# Reading an antibody interface with ThiS, swap by swap

The starting design is an antibody Fv that sits against a short helix and the following loop of ThiS, a bacterial sulfur carrier protein.

Target sequence: MRIFVNGKEQTFAKGITVSGLLELLNIKLHGIAVELNLEIVPKSRYAETVLRDSDKIEIVQMVGGG

Starting design: VH: QVQLQESGPGLVKPSQTLSLTCSFSGFSLSTSGMGVGWIRQPSGKGLEWLAHINAYDIKFYNPSLKSRLTISKDTSKNQVSLKITSVTAADTAVYFCARFVFDLYAFDSWGQGTLVTVSS VL: DIQMTQSTSSLSASVGDRVTITCRASQSINNDLNWYQQKPGKAVKLLIYWADSLASGVPSRFSGSGSGTDYTLTISSLQQEDFATYFCQQSYDDSLTFGQGTKLEIK

This is the structural model for those sequences.
């Protein structure tokens, strides 16, 4: 299954969730925002949000302005 | 009801490989979100993180010790193992295993520890 | 590696005291800081994660604060069961370094 992560194509197993993707990439939940296909995914929805082929996920660290 | 128990040899001779096993219950490494790691404490000293492993079999090692460490898991047995090669007296410590929680990036449940002494 | 310094290695206090334990990082760690409690004969206990979030089952007399490089653990009214060694640990990078510990002793 092909997913675009911050504009880069990467391959993942079918059925991976947003939380599974973040853990696989070791992206810590503290201080991030996630956008899936131009819609914000709240942290409470990471574990239930299943990624689909050709999904576009943007992961933004919110601490640089701080 | 999360429980972790360390098992180790007690005594190891210098230059040998130290092998440790963590047996745990109340959670699984078959699903994401949890890991198991190892932390040690030499007598009268502080805590030193060694390694942890997650459900995806991704391994994280203390950079200063990485060349000597191997962590592995057996998901079906609820066990995580650590090997430390070429041990010296500096490796004498109490060794803890602990559950790593990815959402917290912290070790939330610890075993009681097992003493390993490196002595000729 | 990010070094974590607990400048006080031991500290004496009485039941009922307000106690503050400090921790300094060698660089800014964006509140990615955990506090642990260790008692002889007992499992180590997570108290605080993300600098100020109370872990499950931890009494409300424990609190964490700080930002950047400087962090504190506060016990608002010390209880008999709080005599222990306290460790900070950064979770900012993959080295996961601990402070040296602060032993809290009965006066």
């Amino acid at each position: 299954m092909r997913i675009f992560v911050n504009g880069k194509e990467q391959t993942f197993a079918k059925g991976i969730t947003v939380s599974g993707l973040l853990e696989l990439l070791n992206i810590k939940l503290h201080g991030i925002a996630v956008e899936l296909n131009l819609e914000i995914v709240p942290k409470s929805r990471y574990a239930e949000t299943v990624l689909r082929d050709s999904d576009k996920i943007e992961i933004v660290q919110m601490v640089g302005g701080g | 009801q999360v429980q972790l128990q360390e098992s180790g040899p007690g005594l190891v001779k210098p230059s040998q490989t130290l092998s440790l096993t963590c047996s745990f219950s109340g959670f699984s490494l078959s699903t994401s979100g949890m890991g198991v790691g190892w932390i040690r404490q030499p007598s009268g000293k502080g805590l030193e993180w060694l390694a942890h492993i997650n459900a995806y079999d991704i391994k994280f090692y203390n950079p200063s010790l990485k060349s000597r460490l191997t962590i592995s898991k057996d998901t079906s047995k609820n066990q995580v193992s650590l090997k430390i090669t070429s041990v010296t007296a500096a490796d004498t410590a109490v060794y803890f295993c602990a559950r790593f929680v990815f959402d917290l990036y912290a070790f939330d449940s610890w075993g009681q520890g097992t003493l390993v002494t490196v002595s000729s | 590696d990010i070094q974590m310094t607990q400048s006080t290695s031991s500290l004496s206090a009485s039941v009922g005291d307000r106690v503050t334990i400090t921790c300094r990082a060698s660089q800014s760690i964006n509140n990615d800081l955990n506090w642990y409690q260790q008692k002889p004969g007992k499992a180590v206990k997570l108290l605080i994660y993300w600098a100020d979030s109370l872990a499950s089952g931890v009494p409300s007399r424990f609190s964490g604060s700080g930002s950047g490089t400087d962090y504190t653990l506060t016990i608002s009214s010390l209880q008999q069961e709080d005599f222990a060694t306290y460790f900070c640990q950064q979770s900012y990078d993959d080295s996961l370094t601990f402070g040296q510990g602060t032993k809290l002793e009965i006066k």

Every structure and binding effect here is inferred by computation, not observed in an experiment. Numbering runs sequentially along each chain, with no antibody scheme. Binder residues are marked VH or VL, and the others belong to ThiS.

On the helix, the backbone of VH Gly33 hydrogen-bonds to Glu23, VH Tyr56 lies against Glu23 and Leu24, and VH Ile58 meets Leu24. VH Phe102 spans Leu22, Glu23 and the loop's Leu29. Along that loop, VH Phe60, Asp103 and Tyr105 cover Asn26, Lys28 and Leu29 between them. VL Asp32 and Trp50 meet His30, while the backbones of VL Ser91 and Tyr92 hydrogen-bond to Lys28.

Each round modifies the best design so far, called the template, and is compared with it.

## Round 1: VH S32T+G33R

VH Ser32 only grazes Glu23, while VH Gly33 bonds to it through the backbone. What should we expect from S32T+G33R?

Predicted binding is reduced, and the starting design remains the template. The variant has no reliable pose to inspect. Arginine could in principle pair with glutamate, but it may not fit where glycine allows a close approach. Its effect cannot be separated from the threonine's.

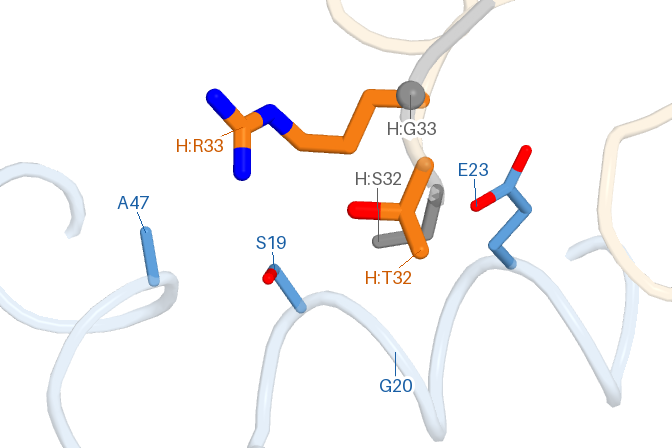
VH S32T+G33R near Ser19, Gly20 and Glu23, with old side chains gray, new ones orange and target residues blue. Throughout, dashed lines are the polar contacts of just the one model drawn; the text follows the consensus of the predictions, so the two can differ.

## Round 2: VL N31G

VL Asn31, in CDR-L1, makes only glancing contact with His30. Does removing its side chain with N31G matter?

It does: the swap is predicted to improve binding, and this variant becomes the template. Glycine is just as marginal to His30, so the contacts do not explain the gain. Its backbone freedom may help neighboring VL Asp32 settle against the target.

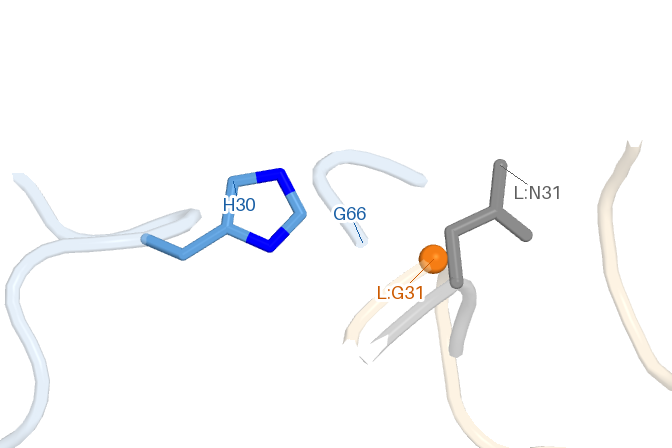
VL N31G with target His30 and Gly66.

## Round 3: VH D103I

VH Asp103, in CDR-H3, rests against the hydrophobic Leu29. How does D103I, which exchanges its charge for hydrocarbon, compare?

The variant ranks worse and is set aside. Isoleucine still lies against Leu29, so no lost contact accounts for the result. Perhaps aspartate supports the loop's shape, or suits a partly exposed position better.

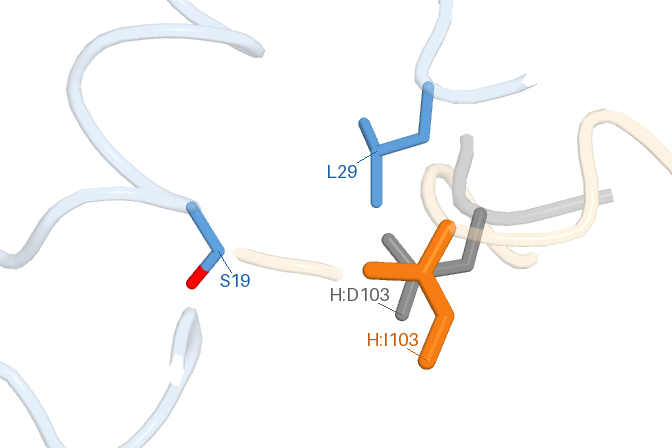
VH D103I with target Ser19 and Leu29.

## Round 4: VH F60T

The ring of VH Phe60, in CDR-H2, leans on Asn26. What happens when F60T offers that polar residue a small, polar neighbor?

The modelled interface deteriorates, so phenylalanine stays. Threonine makes no lasting contact with ThiS. Elsewhere, VH Asn54 gains a hydrogen bond to Glu23, and Lys28 gains a salt bridge with VL Asp32 and a bond to the VL Ser91 backbone that the current template lacks. These apparently cannot make up for the ring's reach.

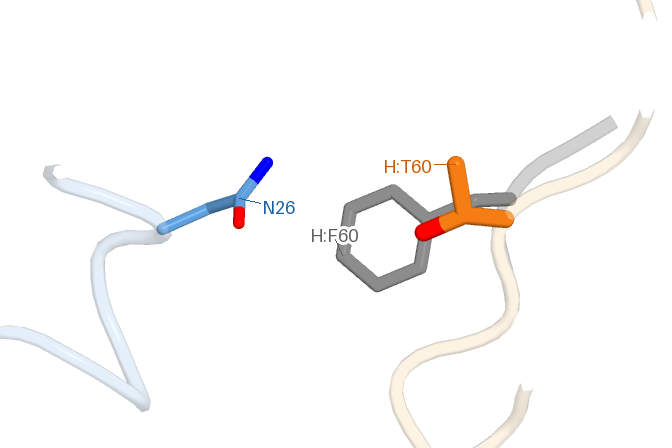
VH F60T with target Asn26.

## Round 5: VH N54V+Y105N

VH Asn54 brushes Glu23, while VH Tyr105 hydrogen-bonds to Asn26 and lies along Lys28. Where does N54V+Y105N leave the design?

Predicted binding is greatly reduced, and neither swap is kept. No dependable pose emerges. Asparagine is probably too short to do both of tyrosine's jobs, but valine also removes a polar group near Glu23, so either could be responsible.

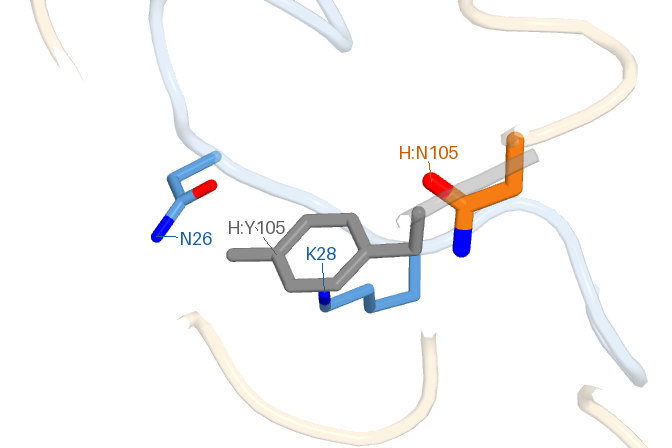
VH Y105N, one of the paired swaps, with target Asn26 and Lys28.

## Round 6: VL D32I+W50Y

VL Asp32 hydrogen-bonds to His30, and in the template VL Trp50 covers Leu29 and His30. How does this end of the interface respond to D32I+W50Y?

The pair is predicted to be severely damaging and is dropped. The variant cannot be placed on ThiS with confidence. Isoleucine's side chain cannot hydrogen-bond and tyrosine offers less surface than tryptophan, and either loss might matter.

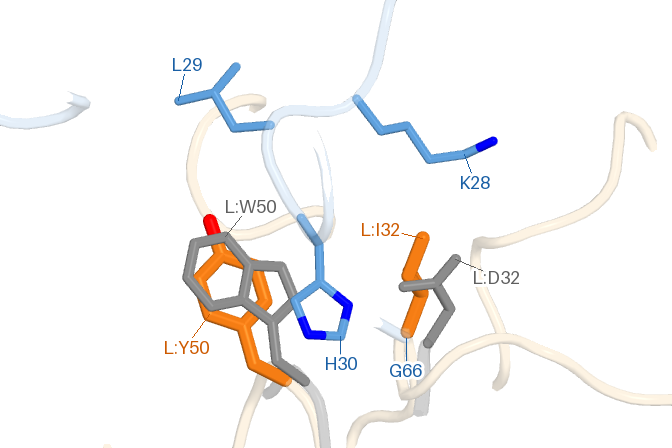
VL D32I+W50Y, laid onto the earlier design's pose, with target Lys28, Leu29 and His30.

## Round 7: VH F102K

In the template, VH Phe102 nestles among Leu22, Glu23, Asn26 and Leu29. What does F102K, with its flexible chain and positive tip, do in this mixed setting?

It ranks far worse, and the template stands. With no trustworthy pose, we can only infer that placing a charge between leucines costs more than any pairing with Glu23 returns.

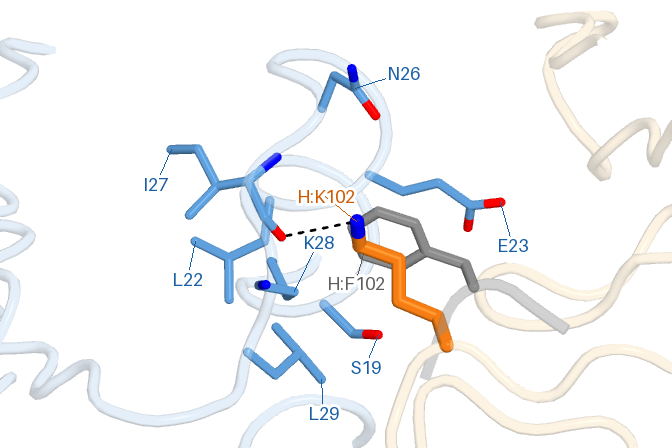
VH F102K with target Leu22, Glu23, Asn26 and Leu29.

## Round 8: VL Y92F

VL Tyr92, in CDR-L3, forms a backbone hydrogen bond to Lys28. What follows when Y92F removes its hydroxyl?

Predicted binding is essentially unchanged, and the template keeps tyrosine. Phenylalanine makes the same backbone bond, which suggests that the hydroxyl contributes little.

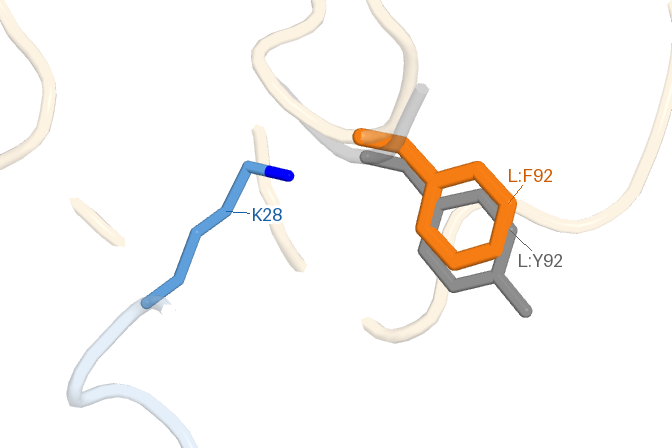
VL Y92F with target Lys28.

## Round 9: VH Y56R

VH Tyr56, in CDR-H2, lies across Glu23 and Leu24. How does Y56R, trading a ring for a positive charge, fare beside the glutamate?

The swap is predicted to impair binding and is not adopted. Arginine does form a salt bridge with Glu23, and it still touches Leu24. A flat ring probably fits this helix face better, and a salt bridge must repay the cost of stripping water from its charges.

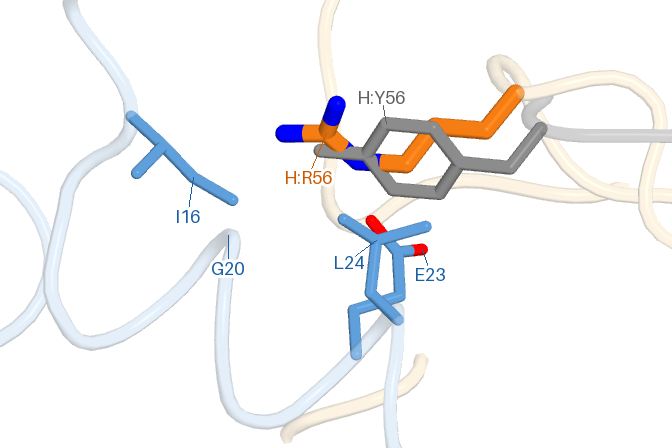
VH Y56R with target Gly20, Glu23 and Leu24.

## Round 10: VH F102M

Return to VH Phe102 and its contacts with Leu22, Glu23, Asn26 and Leu29. F102M gives up the ring but stays hydrophobic, so where does it rank?

Far worse than the template, which retains phenylalanine. No convincing pose is found. Since both lysine and methionine fall short, charge is unlikely to be the whole story, and the site seems to need the ring's breadth and rigidity.

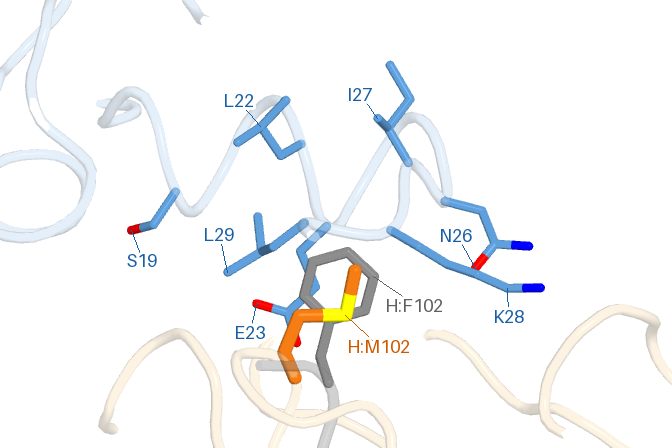
VH F102M with target Leu22, Glu23, Asn26 and Leu29.

## Round 11: VH Y56G

Now take away the side chain of VH Tyr56, which covers Glu23 and Leu24. What is the effect of Y56G?

The modelled interface deteriorates sharply, and the swap is discarded. The binding pose becomes uncertain. Glycine offers almost no packing surface and may loosen CDR-H2, which could explain a larger loss than with arginine.

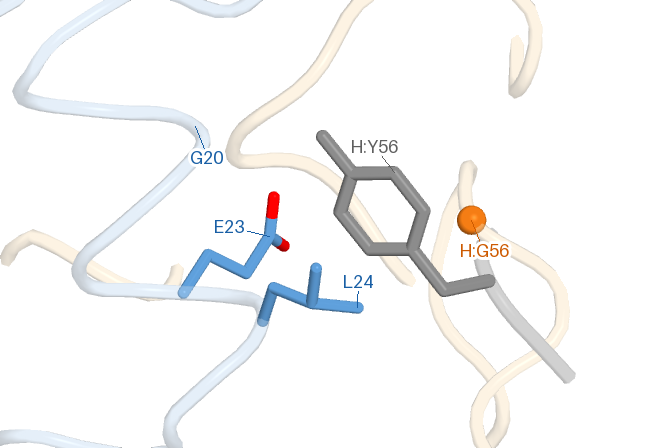
VH Y56G with target Gly20, Glu23 and Leu24.

## Round 12: VL Y92S

VL Tyr92 holds Lys28 through its backbone. Does anything change when Y92S removes the whole ring?

Very little: the swap is predicted to be tolerated, ranking about level with the template without replacing it. Serine preserves the bond, as phenylalanine does. The side chain probably matters little because the main chain makes the contact.

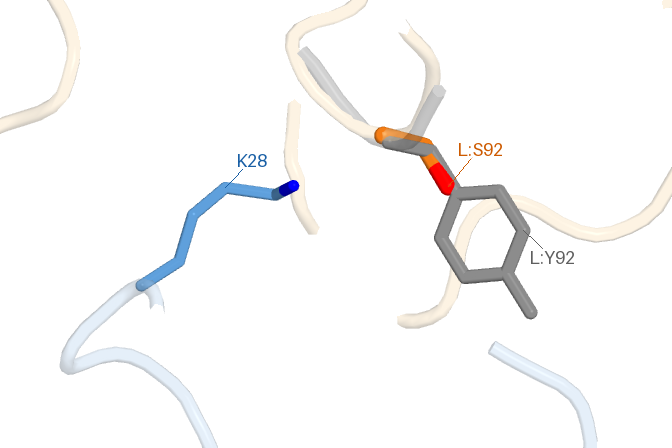
VL Y92S with target Lys28.

## Round 13: VH S32V+Y56F

VH Ser32 skims Glu23, and VH Tyr56 presses on Glu23 and Leu24. What comes of making both less polar with S32V+Y56F?

Predicted binding is improved, and both swaps join VL N31G in the template. VH Phe56 keeps the old contacts and adds Gly20, while VH Val32 lightly touches Ser19, Gly20 and Glu23. VH Asn54 now rests against Glu23. Nonpolar groups may sit more snugly on the helix surface that Gly20 leaves open, though neither swap can be credited alone.

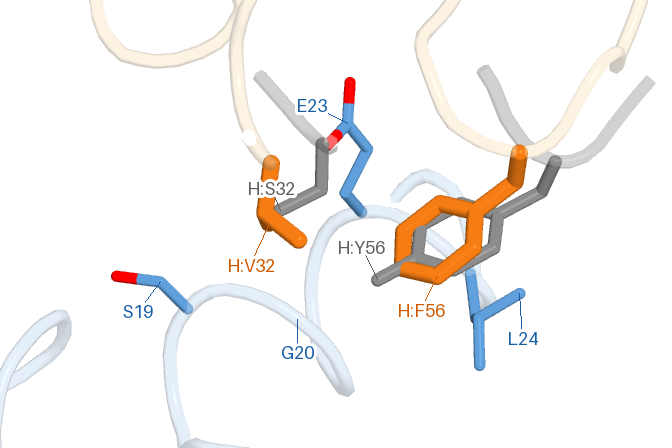
VH S32V+Y56F with target Ser19, Gly20, Glu23 and Leu24.

## Round 14: VH N54I

With VH Asn54 now lying against Glu23, what does the branched, nonpolar side chain of N54I bring?

A large reduction in predicted binding, so asparagine remains. There is no reliable pose, but isoleucine may crowd the glutamate or deny it a polar neighbor. This also suggests, without proving, that valine contributes to the loss in round 5.

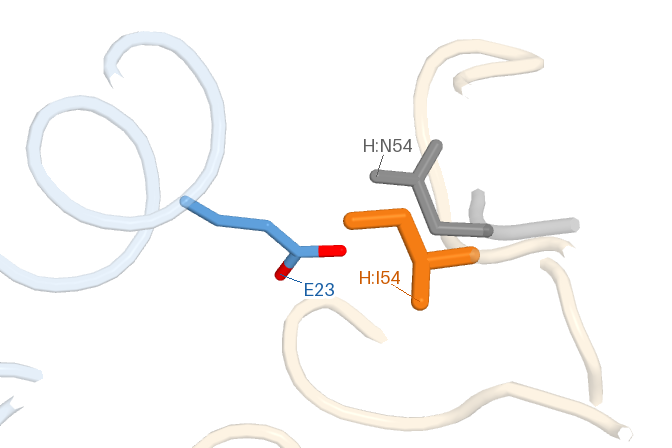
VH N54I with target Glu23.

## Round 15: VH D103P

VH Asp103 still sits against Leu29. How does CDR-H3 take to D103P, which restricts its backbone?

Proline is predicted to be highly damaging and is left out. The complex has no well-defined pose. Proline may distort the loop right beside VH Phe102, and together with round 3 this hints that aspartate does more than touch Leu29.

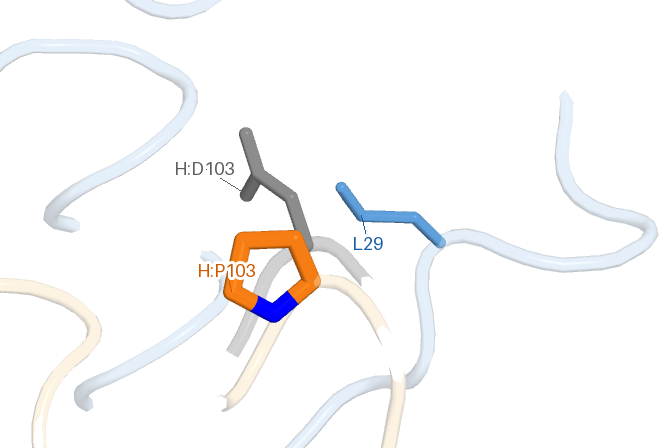
VH D103P with target Leu29.

## Round 16: VH A55S

VH Ala55, in CDR-H2, has no consistent contact with ThiS. Does adding a hydroxyl through A55S make a difference?

Yes, the modelled interface improves, and the swap enters the template. Serine hydrogen-bonds to Glu23, VH Val32 settles onto Gly20, and VH Phe102 reaches Ile27. A small donor seems to satisfy the glutamate while allowing close packing around it.

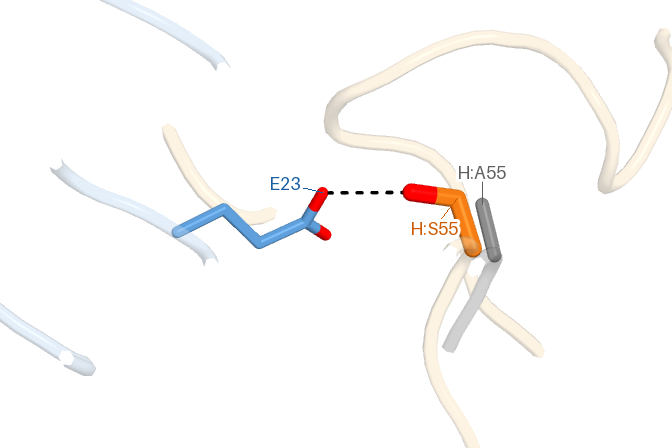
VH A55S with target Glu23.

## Round 17: VH S55R

VH Ser55 now hydrogen-bonds to Glu23. What if S55R presents a full positive charge there?

The variant ranks worse, and serine is retained. Arginine lies against Glu23 and forms a salt bridge, but VH Val32 loses its packing on Ser19 and Gly20, as does VH Asn54 on Glu23. The longer side chain probably pushes its neighbors off the helix.

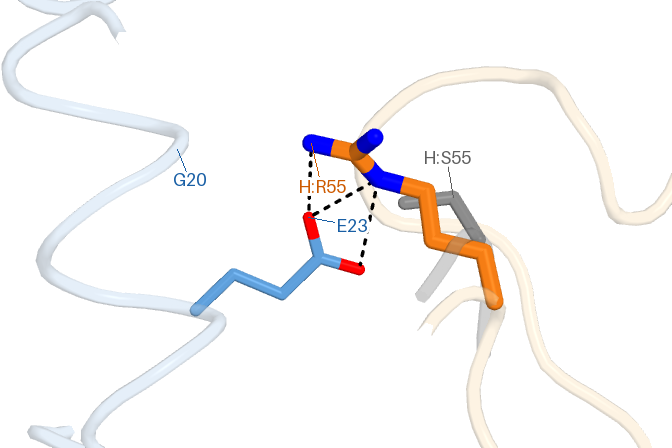
VH S55R with target Gly20 and Glu23.

## Round 18: VH V32G+Y105M

VH Val32 covers Ser19 and Gly20, while VH Tyr105 bonds to Asn26 and flanks Lys28. How does V32G+Y105M measure up?

The pair is predicted to impair binding severely, and the template is unaltered. No pose is clear enough to interpret. Glycine removes valine's packing surface, and methionine lacks tyrosine's ring and hydroxyl, so either or both may be at fault.

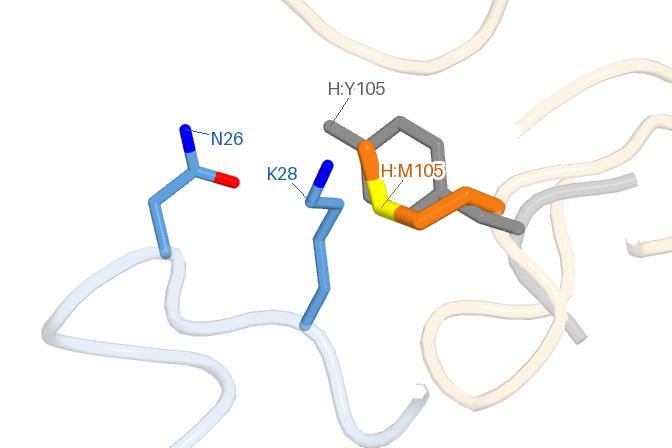
VH Y105M, one of the paired swaps, with target Asn26 and Lys28.

## The best design

The template from round 16 is the best overall, carrying VH S32V+A55S+Y56F and VL N31G. It ranks far better than the starting design, and its interface is predicted with confidence.

Final design: VH: QVQLQESGPGLVKPSQTLSLTCSFSGFSLSTVGMGVGWIRQPSGKGLEWLAHINSFDIKFYNPSLKSRLTISKDTSKNQVSLKITSVTAADTAVYFCARFVFDLYAFDSWGQGTLVTVSS VL: DIQMTQSTSSLSASVGDRVTITCRASQSINGDLNWYQQKPGKAVKLLIYWADSLASGVPSRFSGSGSGTDYTLTISSLQQEDFATYFCQQSYDDSLTFGQGTKLEIK

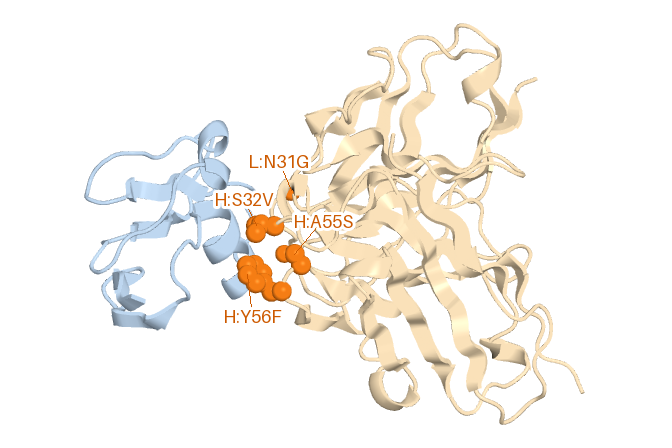
The whole final complex, with ThiS pale blue, the binder pale orange and side chains that differ from the start as orange spheres.

## What does ThiS want from a binder?

The predictions favor aromatic packing across the helix and loop. VH Phe102 spans both, and neither methionine nor lysine replaces it. A ring is also preferred at VH 56, over Gly20, Glu23 and Leu24, and at VH 60, against Asn26. Phenylalanine at VH 56 and valine at VH 32 are favored as a pair.

Around Glu23, the models prefer compact polar partners: VH Asn54, VH Ser55 and the backbone of VH Gly33. Along the target loop, they favor keeping VH Asp103 and Tyr105 and VL Asp32 and Trp50. The evidence for those last three, and for VH Gly33, comes only from paired swaps. At the edge, glycine is preferred to asparagine at VL 31, while VL 92 accepts tyrosine, phenylalanine or serine.

The predictions argue against isoleucine at VH 54, isoleucine or proline at VH 103, and arginine at VH 55 or 56. Even when arginine forms a salt bridge with Glu23, it ranks below a well-placed ring or a small hydrogen-bond donor.